# Nanobody changes at the surface of HypA

The target is the hydrogenase maturation factor HypA from Alphaproteobacteria: MHEITITCALMRVVNEEVLRRGGGKVSEITMTIGGLQGIEPRVLESSFNLLAEDTNMAGALLKINRRPVRVFCRDCEDERVADHRFRCGSCQGSDVSVLPSQGMTVDEIVVCA

The starting binder is a 113-residue nanobody: QVQLQESGGGLVQAGGSLRLSCAASGNSRATNTAGWYRQAPGKEREFVAAIYRLDATVYADSVKGRFTISRDNAKNTVYLQMNSLKPEDTAVYYCASLGYGYWGQGTQVTVSS

Predicted complex (target, then binder):
């Protein structure tokens, strides 16, 4: 369900870029998903491959990165990257506030002539 | 060659409905990734809606709940059903075959108050 929503958002961004270039076959897409999005990359890849079939994106390699979760750590008095338990990655303290971050972004698109 | 032909535009009162059609010829895959864009005078062309394989769809926030994109594969045609039209929907509406970089000629939609 949610993987299809993200896939459609991804394909919209890619298609808008391809339209600006006058068309083309997409061979590779690099994207970053938000650190707090609970979506498995393999599920997202499967959804993409299914929707990309018989399109200009068929067979494209989808590279998926996950954006680090950033917090303000009160013990460090600075922004830090959180660990997987949402503690400060530097001091392991729990006195943190989760900072806003970008959701999904498309970082790179490789288009073949 | 892919050729896209829009139809269904016109003058309509606010609150009314129109159904736009985009017939594609040449490549039977032209509507596998298709969309609608619009351009009002003095503004940049903006995204309205897109449809992908398996009828996965995406909409601009400004039209969600009012517009519906759909496709008839047997006719190689994409539709935009526009309900609850507002004066700010006034624009030239363009169909696009997103991956191949083809645009229709546009059809004028004018919504009077």
């Amino acid at each position: 369900m949610h993987e299809i929503t993200i896939t459609c958002a991804l394909m919209r961004v890619v298609n808008e870029e391809v339209l600006r270039r006058g068309g083309g076959k997409v061979s590779e897409i690099t994207m970053t998903i938000g650190g707090l999005q609970g979506i498995e990359p393999r599920v997202l890849e499967s959804s993409f491959n299914l929707l990309a079939e018989d399109t200009n994106m068929a067979g494209a390699l989808l590279k998926i990165n996950r954006r680090p979760v950033r917090v303000f750590c009160r013990d460090c008095e600075d922004e830090r990257v959180a660990d997987h338990r949402f503690r400060c990655g530097s001091c392991q303290g729990s006195d943190v506030s989760v900072l806003p971050s970008q959701g999904m972004t498309v970082d790179e698109i490789v288009v073949c002539a | 060659q892919v050729q896209l032909q829009e139809s269904g535009g016109g003058l309509v009162q606010a609150g009314g409905s129109l159904r736009l059609s985009c017939a594609a010829s040449g490549n039977s895959r032209a509507t596998n990734t298709a969309g609608w864009y619009r351009q009002a005078p003095g503004k940049e062309r903006e995204f309205v809606a897109a449809i992908y394989r398996l009828d996965a769809t995406v909409y601009a926030d400004s039209v969600k709940g009012r517009f519906t994109i759909s496709r008839d594969n047997a006719k190689n045609t994409v539709y935009l059903q526009m309900n609850s039209l507002k004066p700010e929907d006034t624009a030239v509406y363009y169909c696009a075959s997103l991956g191949y970089g083809y645009w229709g000629q546009g059809t004028q939609v004018t919504v009077s108050s």

The site is a largely helical face of HypA with adjoining loops. In the starting model, the binder's CDR2 covers target C8, M11, R12, L50, L51 and E53, and its CDR1 reaches target D54. Binder L98 in CDR3 lies against target N15 and L19, while framework residues Y37, F47 and W103 meet target R12, E16 and L19.

All structures and binding effects here are computed, not measured. Numbering is sequential along each chain, with no antibody scheme applied. Each mutant is built on, and compared with, the best design so far, called the incumbent.

## Y52D

For this binder, Y52D is predicted to hinder binding. The CDR2 tyrosine lies against target C8 and M11 and hydrogen-bonds to the backbone of target R12. The aspartate mutant cannot be placed reliably, but a short, charged side chain seems a poor replacement for a ring covering nonpolar groups.

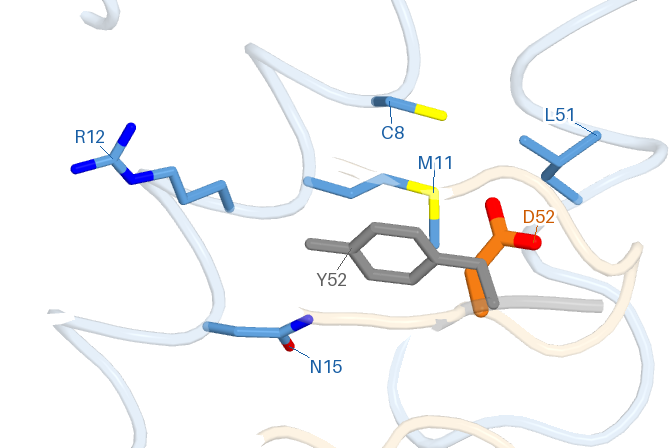
Y52D laid onto the earlier pose near target C8, M11 and R12, with the old side chain gray, the new one orange and target residues blue. The close-ups each come from a single predicted structure, whose polar contacts are dashed; the text goes by what most predictions agree on, which may be fewer bonds.

## Y52L

With Y52L, predicted affinity falls below the incumbent's. Leucine could in principle suit target C8 and M11, but it is shorter than tyrosine and has no hydroxyl. No dependable pose emerges, and the result suggests that hydrophobicity alone is insufficient here.

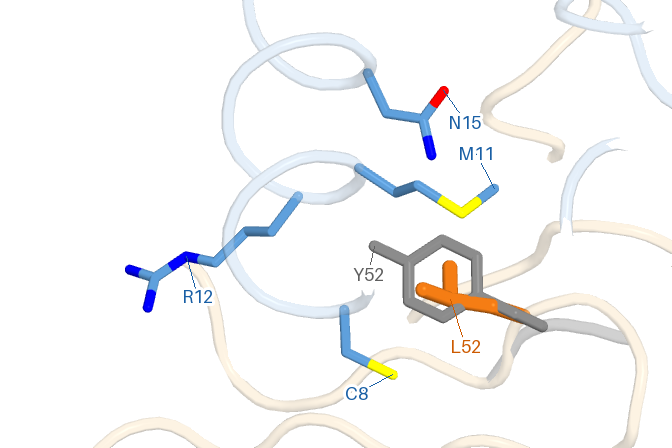
Y52L laid onto the earlier pose beside target C8, M11, R12 and N15.

## Y52V and G99L

The calculations place Y52V with G99L below the incumbent. Valine removes the ring next to target C8 and M11, while leucine adds bulk to a CDR3 glycine that only grazes target N56. The mutant's placement is uncertain, and either change could be responsible.

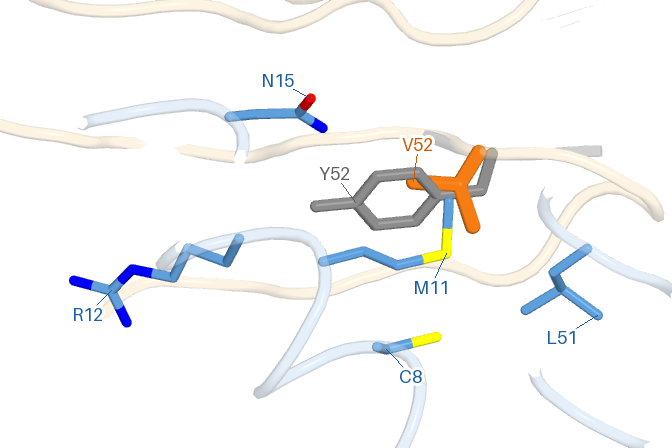
Y52V laid onto the earlier pose near target C8, M11, R12 and L51.

## Y52Q

For the Y52Q mutant, the predicted strength of binding shrinks. Glutamine can form hydrogen bonds, but it lacks the broad face that tyrosine presents to target C8 and M11. With no trustworthy pose, I can only infer that a flexible polar group does not make up for the ring.

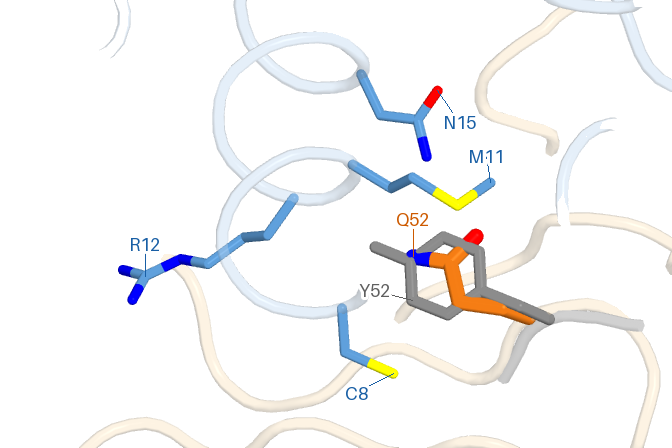
Y52Q with target C8, M11, R12 and N15.

## A96I and L98V

Against the incumbent, A96I with L98V is expected to lose on binding. Binder A96 only brushes target L19, whereas binder L98 rests against target N15 and L19. The pair enlarges one side chain and shortens the other, and the model cannot settle on a pose. Crowding and lost reach are both plausible, but this mutant does not separate them.

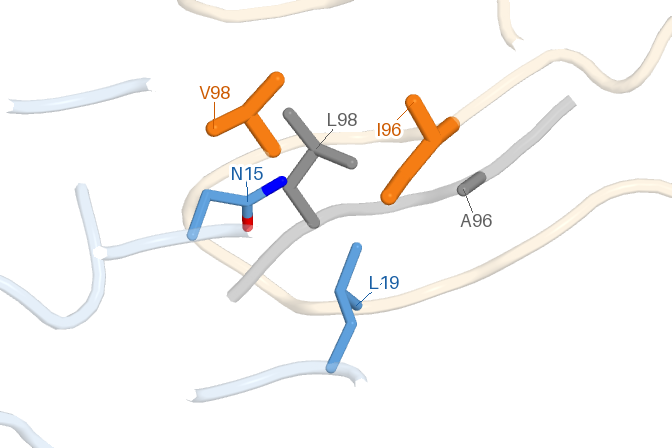
A96I and L98V beside target N15 and L19.

## Y52H

The calculations indicate that Y52H disfavors complex formation. Histidine is aromatic, but smaller and more polar than tyrosine, so it may cover target C8 and M11 less well. Again the pose is unresolved, and the starting design remains the incumbent.

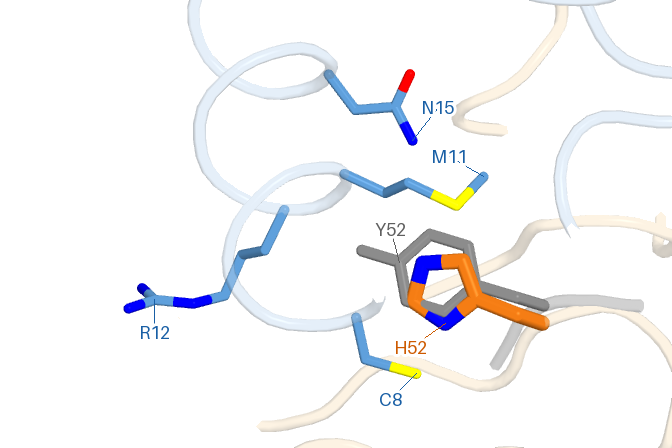
Y52H near target C8, M11, R12 and N15.

## L98W

L98W is predicted to be roughly binding-neutral. Tryptophan lies against target N15 and L19, just as leucine does. There seems to be room for a larger side chain, but the extra surface finds no new partner, so leucine stays.

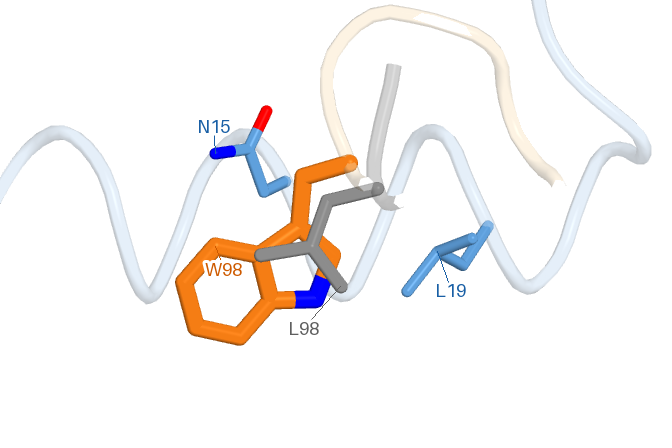
L98W with target N15 and L19.

## L54F

With L54F, predicted affinity stays about where it is. Both leucine and phenylalanine at this CDR2 position contact target L50. Either nonpolar group apparently serves for this hydrophobic contact, and the change is not carried forward.

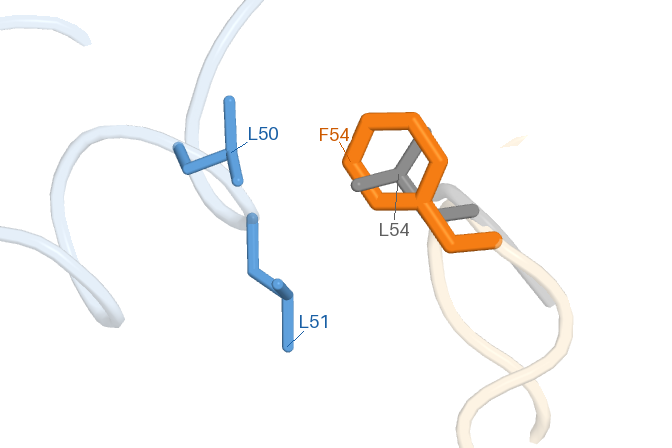
L54F beside target L50 and L51.

## V58I

V58I comes out about level with the incumbent in predicted binding. The CDR2 valine touches target C8, and isoleucine offers the same chemistry with one more carbon. The mutant has no reliable pose, however, so the tie says little about how it fits. Valine is retained.

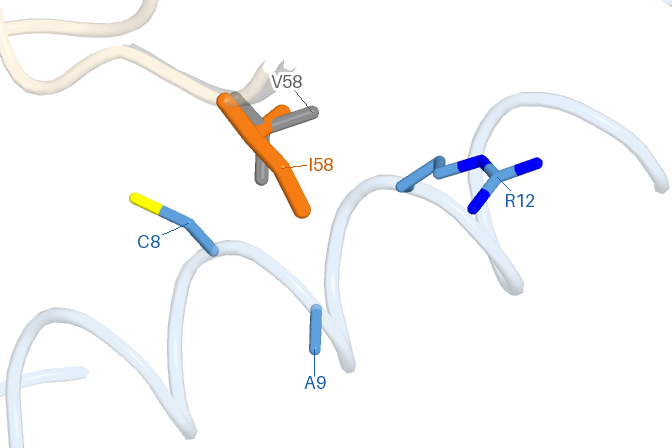
V58I near target C8, A9 and R12.

## T33S and G101H

With T33S and G101H together, the predicted strength of binding grows, and this mutant becomes the incumbent. In CDR3, G101 only skims target L19 and G23. Histidine instead reaches target G23, G24 and N56 and hydrogen-bonds to the G24 backbone, a natural role for a polar ring beside an exposed loop.

In CDR1, the contacts remain faint, moving from target N15 and T55 with threonine to target E53, D54 and T55 with serine. Binder Y52 also shifts, giving up target C8 and the R12 backbone for a hydrogen bond to target N15. The histidine is the more visible explanation, but neither change is tested alone.

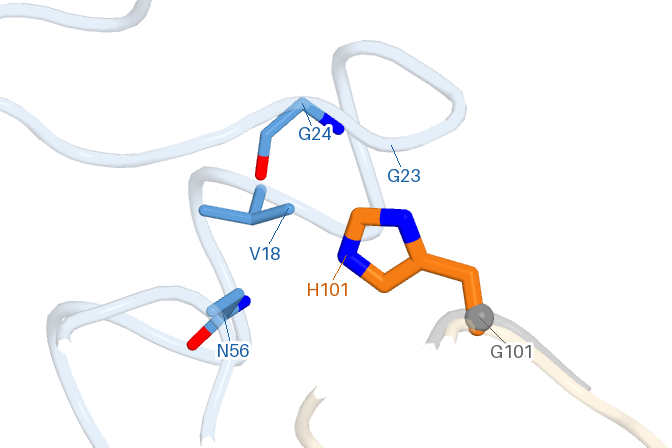
G101H with the old binder laid onto the new pose, near target V18, G23, G24 and N56.

## S33L

Against the new incumbent, S33L is predicted to lose heavily on binding. Serine sits at the edge of contact with target E53, D54 and T55, and the leucine mutant has no credible pose. A bulky nonpolar group probably fits badly beside this polar, acidic loop. Light contact does not necessarily mean spare room.

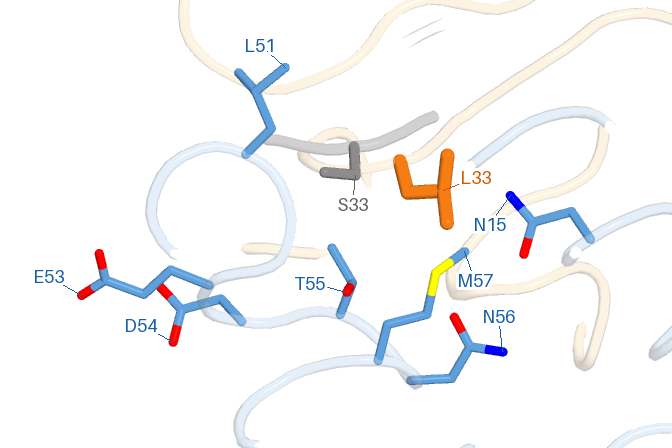
S33L near target N15, L51 and the loop from E53 to M57.

## V58E

The calculations indicate that V58E favors complex formation, and it joins the incumbent. By this stage the valine lies against target R12. Glutamate keeps that contact and adds a salt bridge, giving the arginine a charged partner that neither valine nor isoleucine can supply. That is the likeliest source of the gain.

The surroundings adjust too. Binder Y37 gains a hydrogen bond to target E16 but leaves L19, and binder Y52 returns to target C8 while losing its bond to N15. Binder G99 forms a backbone-to-backbone hydrogen bond with target N56, and binder A56 loses its packing against target L51.

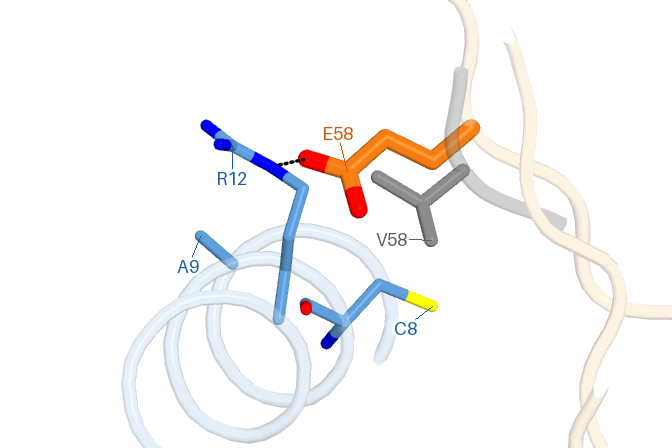
V58E with target C8, A9 and R12.

## Y52F and R53Y

Together, Y52F and R53Y are predicted to hinder binding severely. Binder Y52 now covers target C8, M11 and L51. Binder R53 lies along target L51 and E53, hydrogen-bonds to the target L50 backbone and forms a salt bridge with E53.

The mutant, which cannot be positioned reliably, gives up both the hydroxyl at 52 and the positive charge at 53. Losing the salt bridge is a tempting explanation, but the pairing leaves open whether phenylalanine alone would be tolerated.

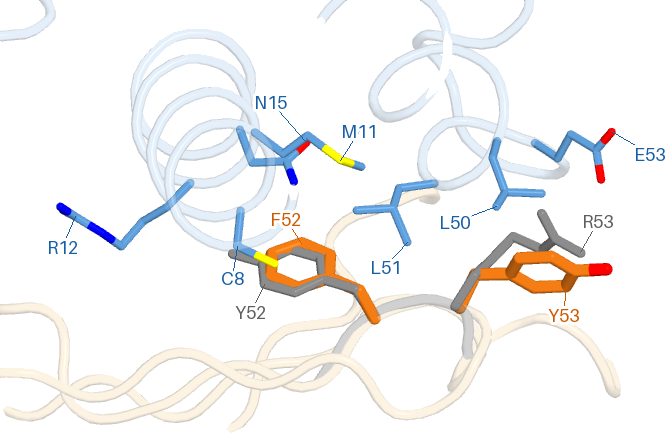
Y52F and R53Y near target C8, M11, L50, L51 and E53.

## G99N

With G99N, predicted affinity diminishes. The glycine's backbone hydrogen bond to target N56 gives way to a contact between asparagine and target T55. Binder H101 picks up packing and a hydrogen bond with target N56, but binder Y100 loses both with target D54, and binder Y52 leaves target L51. Glycine probably lets the two backbones approach in a way that asparagine disturbs, so it stays.

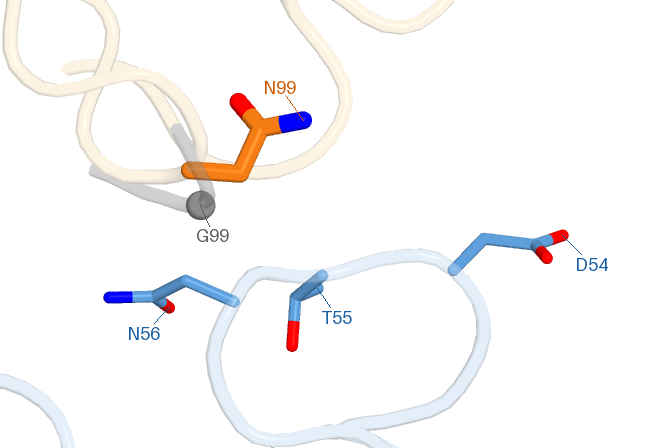
G99N beside target D54, T55 and N56.

## A56I

The calculations place A56I above the incumbent, and it is carried forward. The binder's CDR2 alanine is only marginally in contact with target I4, C8 and L51, whereas isoleucine makes a definite contact with I4. Extending a nonpolar side chain into this hydrophobic patch plausibly outweighs the packing that binder Y100 loses with target D54 and T55.

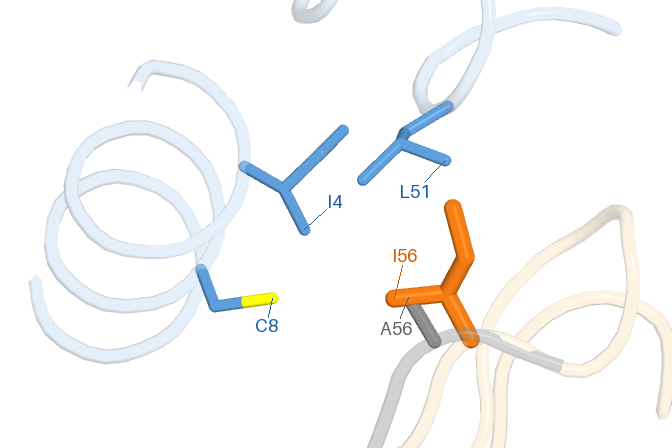
A56I with target I4, C8 and L51.

## Y52T

For the Y52T mutant, the predicted strength of binding shrinks sharply. Threonine has a hydroxyl, but is much too short to reproduce tyrosine's span across target C8, M11 and L51, and no convincing pose is found. Tyrosine's own hydrogen bonds come and go between incumbents, so its size and shape look like the more consistent requirement.

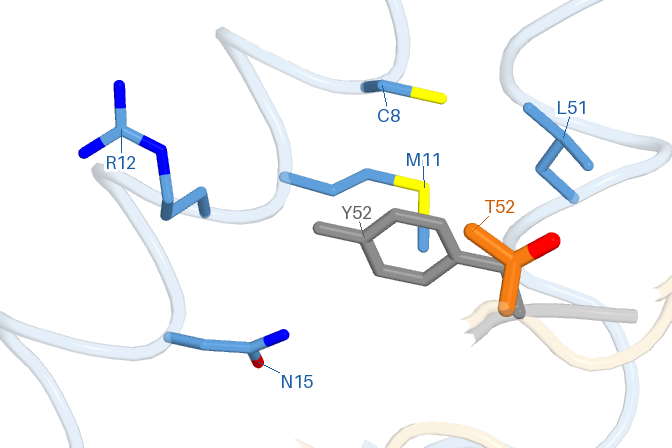
Y52T near target C8, M11, R12, N15 and L51.

## L98V

Against the incumbent, L98V alone is expected to lose by a wide margin. Valine still touches target N15, as leucine does. Elsewhere, binder Y52 loses target L51 and binder A96 loses target L19, while binder I56 gains target L51 and binder Y37 hydrogen-bonds to target N15.

These exchanges do not clearly explain so large a drop. Since tryptophan is tolerated in the starting design, valine may be too short, or its branching next to the backbone may unsettle CDR3.

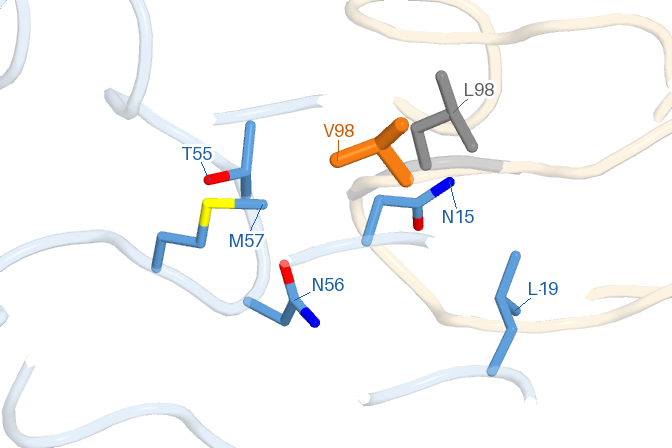
L98V with target N15, L19, T55, N56 and M57.

## S97G

The calculations indicate that S97G strongly disfavors complex formation. Serine only brushes target L19, and glycine has no persistent target contact. Binder Y37 loses its hydrogen bond to target E16, binder Y52 loses target L51, and binder A96 loses target L19. Binder I56 gains target L51, and binder H101 gains target G22 and G23. The effect is probably indirect, with glycine loosening the base of CDR3.

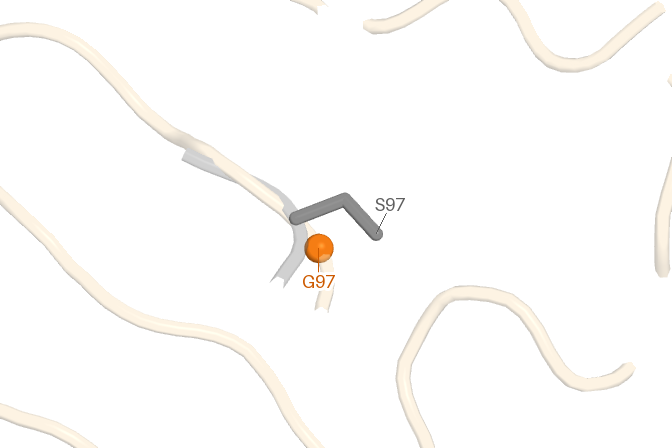
S97G, with no target residue close enough to be drawn.

## What the predictions favor on HypA

The best design carries T33S, A56I, V58E and G101H: QVQLQESGGGLVQAGGSLRLSCAASGNSRATNSAGWYRQAPGKEREFVAAIYRLDITEYADSVKGRFTISRDNAKNTVYLQMNSLKPEDTAVYYCASLGYHYWGQGTQVTVSS

It is predicted to bind far better than the starting design, although its modelled interface is only moderately certain.

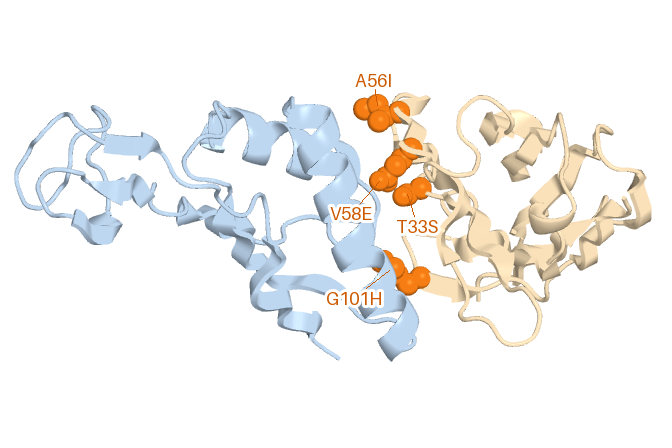
The whole final complex, with the target pale blue, the binder pale orange and the side chains that differ from the start as orange spheres.

The predictions favor a CDR2 that covers the target's nonpolar patch and pairs with the charges around it. Binder Y52 spans target C8, M11 and L51, isoleucine at 56 reaches target I4, and leucine or phenylalanine at 54 meets target L50. Binder E58 pairs with target R12, which framework F47 also contacts, and binder R53 pairs with target E53. The final model adds a salt bridge from binder R29 to target D54, though no mutant tests it.

In CDR3, the models favor leucine at 98 against target N15, with tryptophan an earlier tie, and glycine at 99 for the backbone bond to target N56. Binder H101 ends up against target N15, V18 and L19, hydrogen-bonded to N15. Its partners shift between designs, and its benefit is seen only alongside T33S. Binder A96 and W103 also cover target L19, while Y37 bonds to target E16.

The changes to avoid, on these predictions, are smaller side chains at binder position 52, the Y52F and R53Y pair, leucine at 33, glycine at 97, valine at 98 and asparagine at 99. Positions 33 and 97 deserve particular care, because they appear to matter despite making almost no contact with the target.